Target, a nuclease: MRESKIERDFCKYATKSGCIAYKFSSPARRGVPDRLIVCPNGVSFFIEFKNETGNLSVMQLREIQKLRDRGQRVYVCDHKGQAETILDLELTGAV

Starting binder, an 85-residue minibinder: DEKKIKLYAKKILEKYKLDVSVPLYMKKKVDDDGDRWWSVIFKNKGKIIAVLFEEKKIDGDYEFIRALLFINKGGKITKVEVELQ

Modelled complex:
Amino acid sequence: MRESKIERDFCKYATKSGCIAYKFSSPARRGVPDRLIVCPNGVSFFIEFKNETGNLSVMQLREIQKLRDRGQRVYVCDHKGQAETILDLELTGAV
Amino acid sequence: DEKKIKLYAKKILEKYKLDVSVPLYMKKKVDDDGDRWWSVIFKNKGKIIAVLFEEKKIDGDYEFIRALLFINKGGKITKVEVELQ
């Protein structure tokens, strides 16, 4: 439940940073990450939000692994500071 | 407090055998639900790293909860929970 506030606040931060934070869903698939973040430097990554005591479901773990197997960056965050730090690093790592 | 955070971040870098450098920048954030955190970002030999300090307001005071080290490795960011003494 508190995951929605972390997600909303992060999306505002990402937007202020010049990124697009798409809500990611697949009608035919369960367990896809919450958001796809598209950055001005041509970088994109997926991010999943969980509370500090929450665990990923089996379906979530499977979908994350499928994305990672295909070279996609997928992050799991249980704190807004983690998500913001990851975004800052992605943006400062651009050439 | 800012001075202490920079000192702790430097100690973490030294513990993990990372070169000590001047931070690119440092952020302090306070959330209205009791969370506070400090994010300190460094450049280390062309690689970007960060240290995050997470704090929570408990009984009117902010208490340290955990620290994480973020390393850009293999084209993705890896986070490692760090023990403070």
């Amino acid at each position: 439940m508190r995951e929605s506030k972390i997600e909303r606040d992060f999306c505002k931060y990402a937007t202020k940073s010049g990124c697009i934070a798409y809500k990611f869903s697949s009608p035919a698939r369960r367990g896809v990450p919450d958001r796809l973040i598209v950055c001005p430097n041509g970088v994109s990554f997926f991010i999943e939000f969980k509370n500090e005591t929450g665990n990923l479901s089996v379906m979530q773990l499977r979908e994350i692994q499928k994305l990672r197997d295909r070279g996609q960056r997928v992050y799991v965050c249980d704190h807004k500071g983690q998500a913001e730090t990851i975004l800052d690093l992605e943006l400062t790592g651009a050439v | 407090d800012e001075k202490k955070i920079k000192l702790y971040a430097k100690k973490i870098l030294e513990k993990y055998k990372l070169d000590v450098s001047v931070p690119l920048y440092m952020k302090k954030k306070v959330d209205d639900d009791g969370d506070r955190w400090w994010s300190v970002i460094f450049k280390n030999k062309g690689k970007i790293i960060a240290v995050l300090f997470e704090e929570k307001k408990i009984d009117g005071d902010y208490e340290f909860i955990r620290a994480l080290l973020f390393i850009n490795k293999g084209g993705k960011i890896t986070k490692v929970e760090v023990e403070l003494q």

The site centred on the target helix running from K80 to T92, the loop before it (D78, H79) and the strand from R73 to V76. Another helix contributed K5, D9 and Y13, and the chain's tail offered A94 and V95. The binder laid its sheet across this surface, with its fifth strand hydrogen-bonded to the backbone of target Y75. All structures and binding effects described here were computed, not measured.

Introduced into the starting binder, L68F produced a predicted gain in binding. This position on the binder's fourth strand had only grazed target Q82, whereas phenylalanine packed against it, probably because the broad ring reached farther. Binder K79 also settled against Q82, and binder D33 gained a salt bridge to target R2. This variant became the working design.

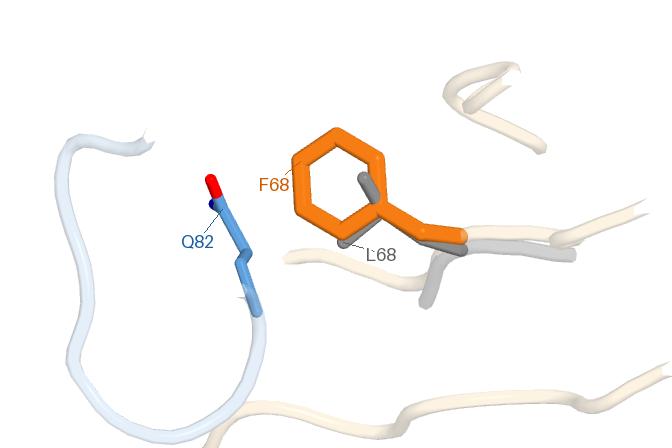
L68F beside target Q82, with the old side chain in gray, the new one in orange and target residues in blue. The close-ups each come from a single predicted structure, whose polar contacts are dashed; the discussion ignores those that don't recur across predictions.

The binder was next altered by L7K, V20D, N72V and K76Q, and its predicted grip tightened. Positions 7 and 20 had no lasting target contact before or after. On the fourth strand, N72V traded a hydrogen bond to the backbone of target A94 for nonpolar packing on V95. On the fifth, K76Q removed a positive charge near target R68, kept the contact with R73 and added one with Y75. Either could have helped, but neither was isolated. All four mutations were carried forward.

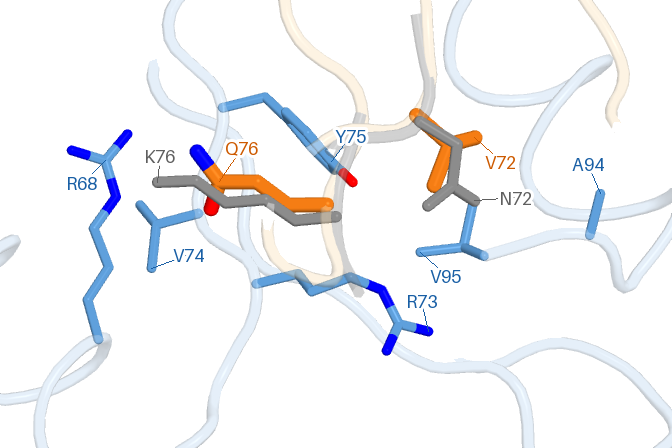
K76Q and N72V with target R68, R73, V74, Y75, A94 and V95.

For A50L, predicted binding was lower than for the working design. The alanine, on the third strand, had rested on target L89; leucine met T85 instead, and the binder shifted. Binder K27 lost its hydrogen bond to target Y13, and binder D32 its salt bridge to target K5. There seemed to be little spare room against the helix here, and alanine stayed.

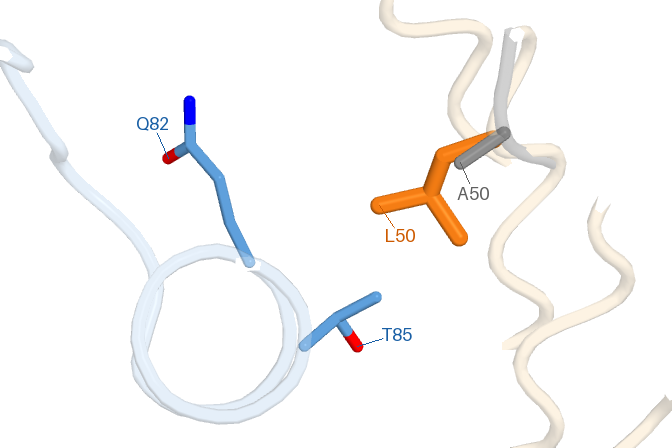
A50L with target Q82 and T85, the old binder laid onto the new pose.

The sequence containing K27R was predicted to bind about as tightly as the working design. Like lysine, arginine at this first-strand position hydrogen-bonded to target Y13 and formed a salt bridge with D88. Either long, positive side chain apparently served, and the lysine was kept.

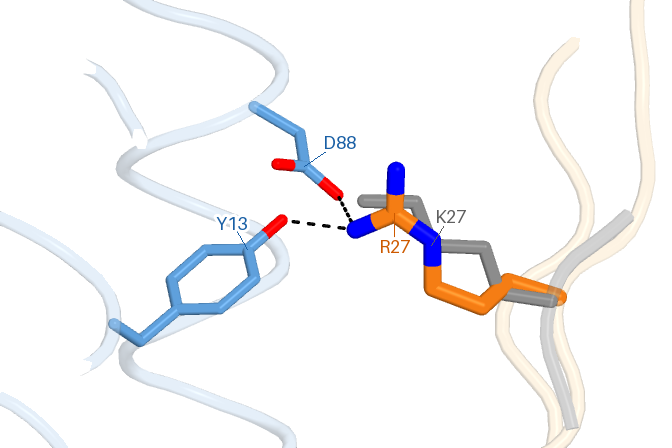
K27R with target Y13 and D88.

Taken alone, L52Y was expected to bind less tightly than the working design. The third-strand leucine had packed on target G81 and Q82, while tyrosine lay on H79 and G81. Farther along, binder F70 lost target I86, binder I77 lost E90, and binder K79 lost its hydrogen bond to the V76 backbone. The larger ring may have disturbed how the neighbouring strands sat, and it was not adopted.

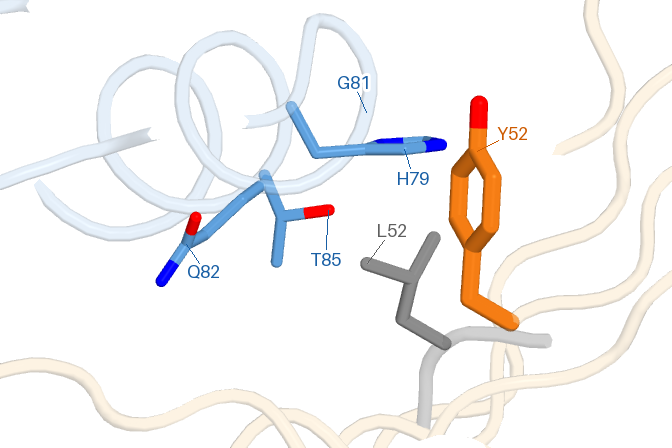
L52Y with target H79, G81, Q82 and T85.

For the K29E variant, the interface was predicted to bind far worse. The first-strand lysine had formed a salt bridge with target E84, and with glutamate there the binder could not be placed reliably at all. No new contacts could be read, but an acid facing E84, with target D88 a helical turn away, would plausibly be repelled. The working design was unchanged.

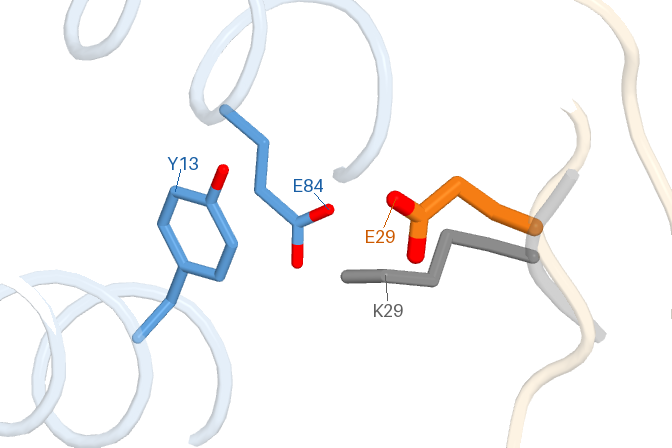
K29E with target Y13 and E84.

Introduced together, K15L, D19S, K43R and Q76K produced essentially no net change in predicted binding, and none was kept. The first three positions stayed clear of any persistent target contact. Restoring lysine at 76 brought back the like charge near target R68 and gave up the packing on Y75. That this had no evident cost suggested that K76Q had not driven the earlier gain, although the accompanying mutations could have masked an effect.

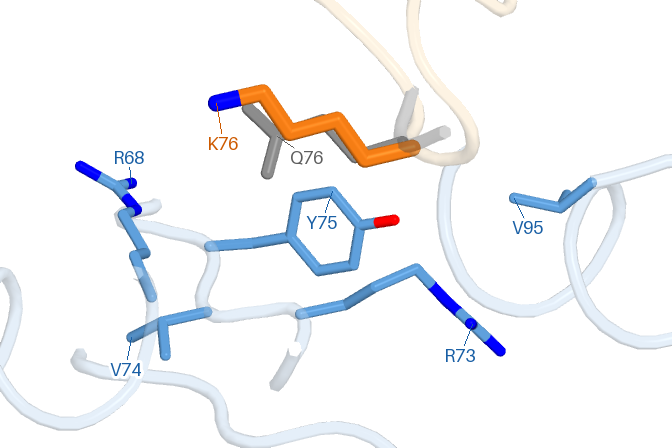
Q76K with target R68, R73, V74, Y75 and V95.

The binder was then altered by K29L, which loosened its modelled grip. Leucine only brushed target E84, where lysine had formed a salt bridge. Binder D32 also lost its link to target K5, and a new salt bridge from binder R66 to target E52 did not make up the difference. Removing the charge thus cost less than reversing it, as expected if attraction to this acidic patch mattered. Lysine stayed.

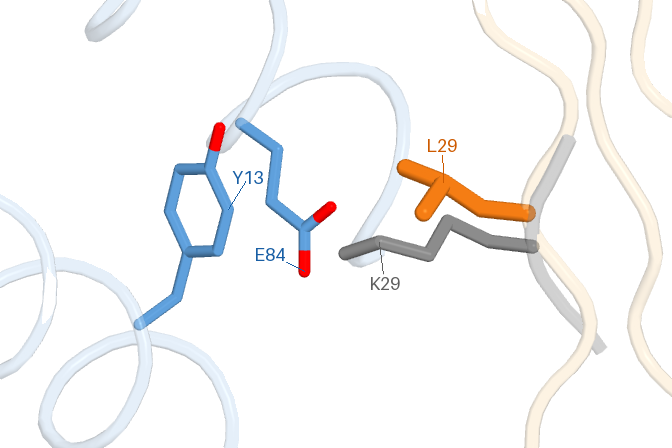
K29L with target Y13 and E84.

For Y25F, K29L, F68V and K79N together, predicted binding was far lower, and the set was dropped. Binder Y25 and F68 had only light contact in the working design, with target D88 and Q82 respectively, and their replacements had none that lasted. L29 packed on target G81 in place of the E84 salt bridge. On the fifth strand, the shorter N79 hardly reached target Q82 and lost lysine's hydrogen bonds to it and to the V76 backbone. K29L had already hurt alone; the extra loss could not be assigned to any one of the others.

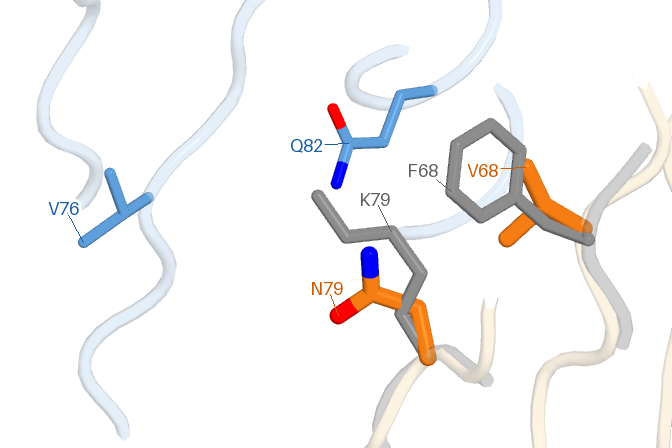
K79N and F68V with target V76 and Q82.

The sequence containing I48L was predicted to bind far more loosely and was discarded. The third-strand isoleucine had packed on target L89, T92 and A94; leucine kept L89 and A94 but exchanged T92 for V95. Binder A50 came off L89, and the distant links from binder K27 to target Y13 and binder D32 to target K5 were lost. These two side chains are isomers, so shape was the likely issue: isoleucine branches closer to the backbone, which also suits a strand.

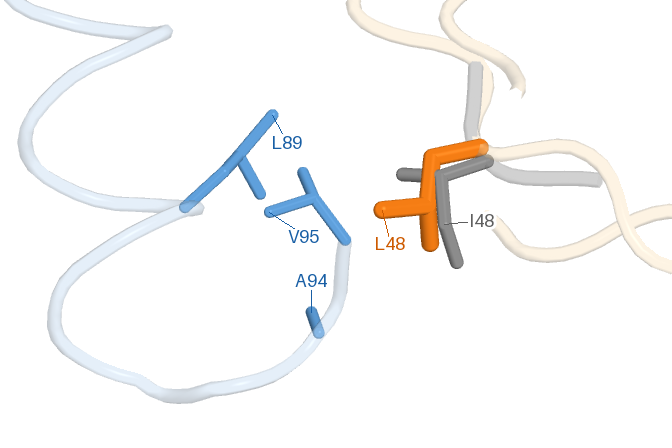
I48L with target L89, A94 and V95, the old binder laid onto the new pose.

Taken as a set, P23E, I48Y, L52F and K79Q were expected to bind less tightly than the working design, which was retained. Position 23 remained without a stable contact. Binder Y48 touched target T92 and A94 but left L89, while F52 added target H79 to leucine's contacts. Q79 kept the hydrogen bond to the V76 backbone but moved from target Q82 to I86, and binder E54 lost its own hydrogen bond to Q82. Poorer contact at L89 or Q82 may have contributed.

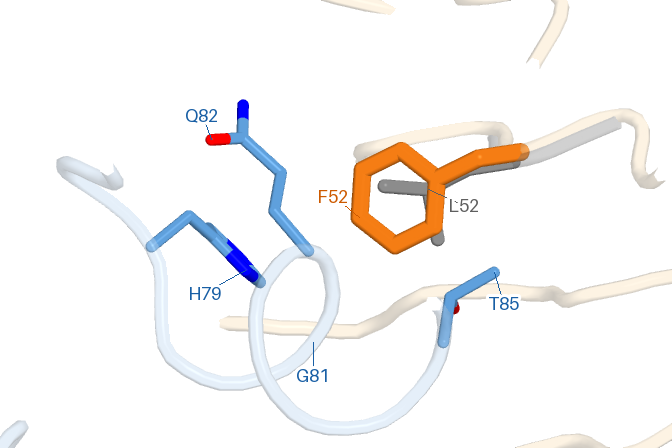
L52F with target H79, G81, Q82 and T85.

For the variant with D35Y, S39H, I48N and F70S, the modelled interface bound far worse. On the second strand, Y35 lost aspartate's faint contact with target H79, while H39 kept serine's hydrogen bond to T85 and added packing on G81 and T85. N48 hydrogen-bonded to the target A94 backbone but left T92. Binder F70, on the fourth strand, had covered target Q82, T85, I86 and L89, whereas serine offered only a hydrogen bond to Q82. The binder shifted, and the new polar contacts probably could not replace the lost nonpolar cover. Nothing was carried forward.

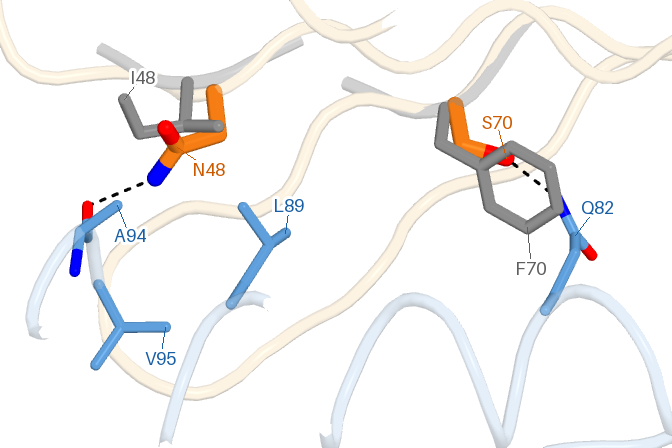
I48N and F70S with target Q82, L89, A94 and V95, the old binder laid onto the new pose.

Introduced into the working design, I48F produced a large predicted loss in binding and was set aside. The ring touched target L89 and A94 but not T92, and the binder moved, separating its A50 from target L89 and its W37 from H79. As with leucine, being hydrophobic was apparently not enough to take isoleucine's place.

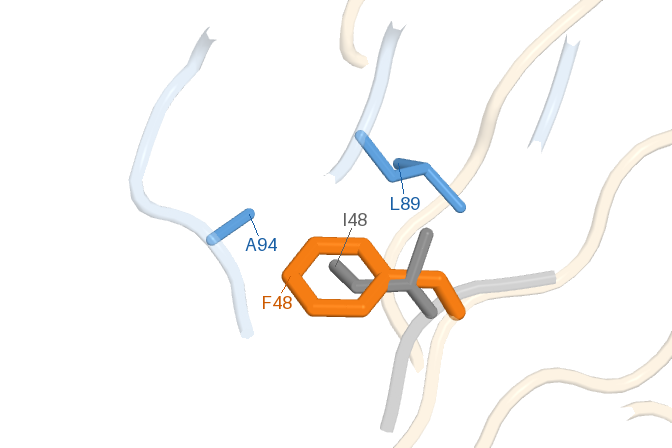
I48F with target L89 and A94, the old binder laid onto the new pose.

The binder was altered by W37E, I48K, I77T and K79M, and its predicted grip was greatly loosened. The second-strand W37 had lain across target H79, K80 and G81; glutamate gave that up and put a negative charge near E84. K48 packed on target L89 and T92 and hydrogen-bonded to their backbone, but left A94. T77 still engaged target Y75 but lost isoleucine's packing on I86, L89, E90 and V95. M79 touched target Q82 without lysine's hydrogen bonds. Any of these could have contributed, and none was kept.

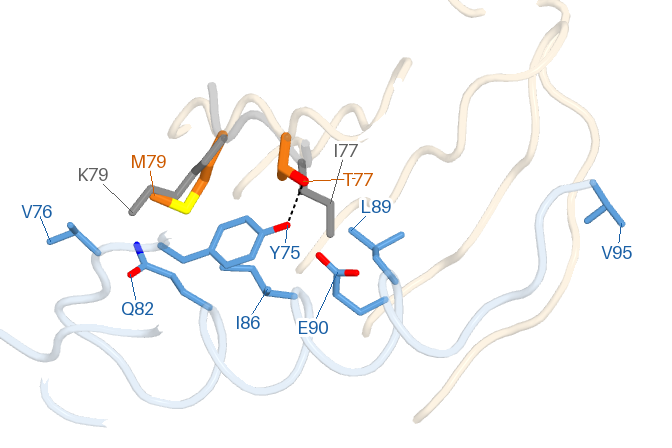
I77T and K79M with target Y75, V76, Q82, I86, L89, E90 and V95.

For G75T, predicted binding was much lower. The glycine, in the loop before the fifth strand, had only skimmed target R73 and V95. Threonine packed on target R73 and Y75 and hydrogen-bonded to the V74 backbone, yet the binder shifted, pulling its I48 off target T92 and its D32 from K5. The loop may have needed glycine's small size or backbone freedom, and glycine stayed.

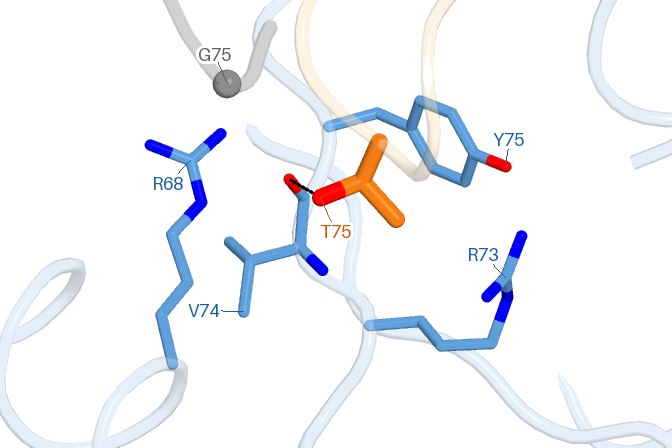
G75T with target R68, R73, V74 and Y75, the old binder laid onto the new pose.

The sequence containing D35F, A50E, E54K and R66A was predicted to bind far more loosely, with no dependable placement on the target, and was not adopted. In the working design, binder D35 had grazed target H79, A50 had rested on L89, E54 had packed on H79 and hydrogen-bonded to Q82, and R66 had formed a salt bridge with D78. Burying a charge against L89 or removing those polar links could have been costly, but the causes could not be separated.

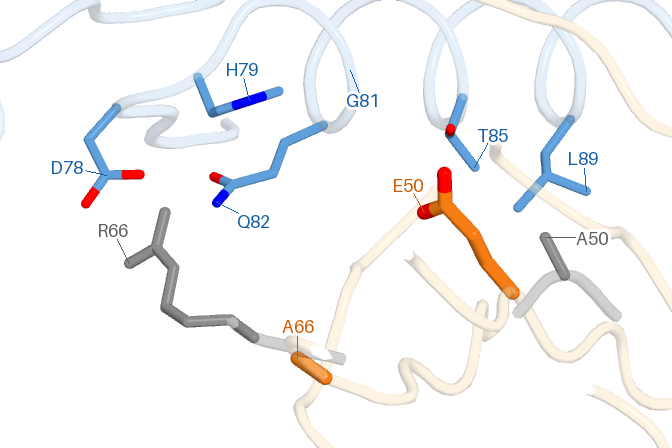
A50E and R66A with target D78, H79, G81, Q82, T85 and L89, the variant laid onto the earlier design's pose.

Taken alone, Q76M was expected to bind about as tightly as the working design. Methionine packed on target R73 and Y75 just as glutamine had, and binder V72 gained contact with target A94. Position 76 appeared tolerant of different long side chains, and glutamine was retained.

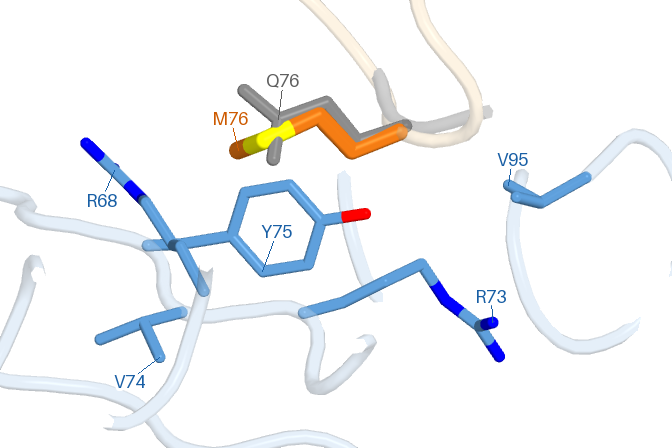
Q76M with target R68, R73, V74, Y75 and V95.

The best design overall carried L7K, V20D, L68F, N72V and K76Q. It was predicted to bind better than the starting binder, with a confidently modelled interface.

Final binder: DEKKIKKYAKKILEKYKLDDSVPLYMKKKVDDDGDRWWSVIFKNKGKIIAVLFEEKKIDGDYEFIRAFLFIVKGGQITKVEVELQ

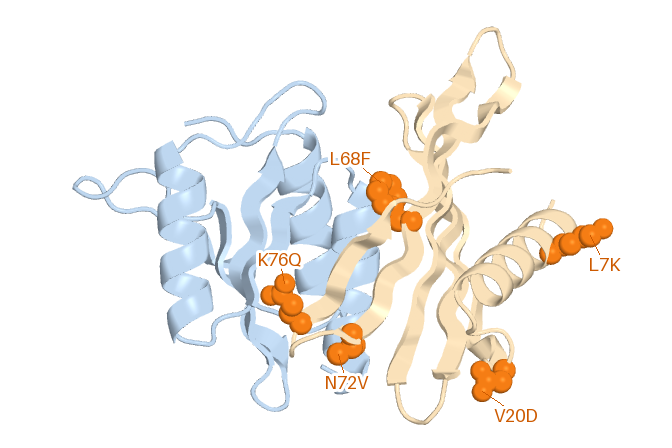
The whole final complex, with the target in pale blue, the binder in pale orange and the side chains that differ from the start as orange spheres.

On this target, the predictions favored a closely fitted nonpolar surface over I86, L89 and the adjoining tail. In the binder, that meant isoleucine at 48, alanine at 50, leucine at 52 and phenylalanine at 68 beside target Q82, with glycine in the loop at 75. Binder W37, F70 and I77 supplied broad packing and V72 met target V95, though these were only changed alongside other mutations.

Around that core, the predictions favored positive side chains facing the target's acids: lysine at binder 29 for E84, and lysine or arginine at 27 for D88 and Y13. Binder R66 paired with target D78, D31 and D32 with K5, and E54 and K79 hydrogen-bonded to Q82, but their individual worth was not established. Binder position 76 allowed some freedom. The changes to avoid were removing or reversing the charge at 29, replacing I48, and adding bulk at 50, 52 or 75, where new local contacts came at the expense of others across the interface.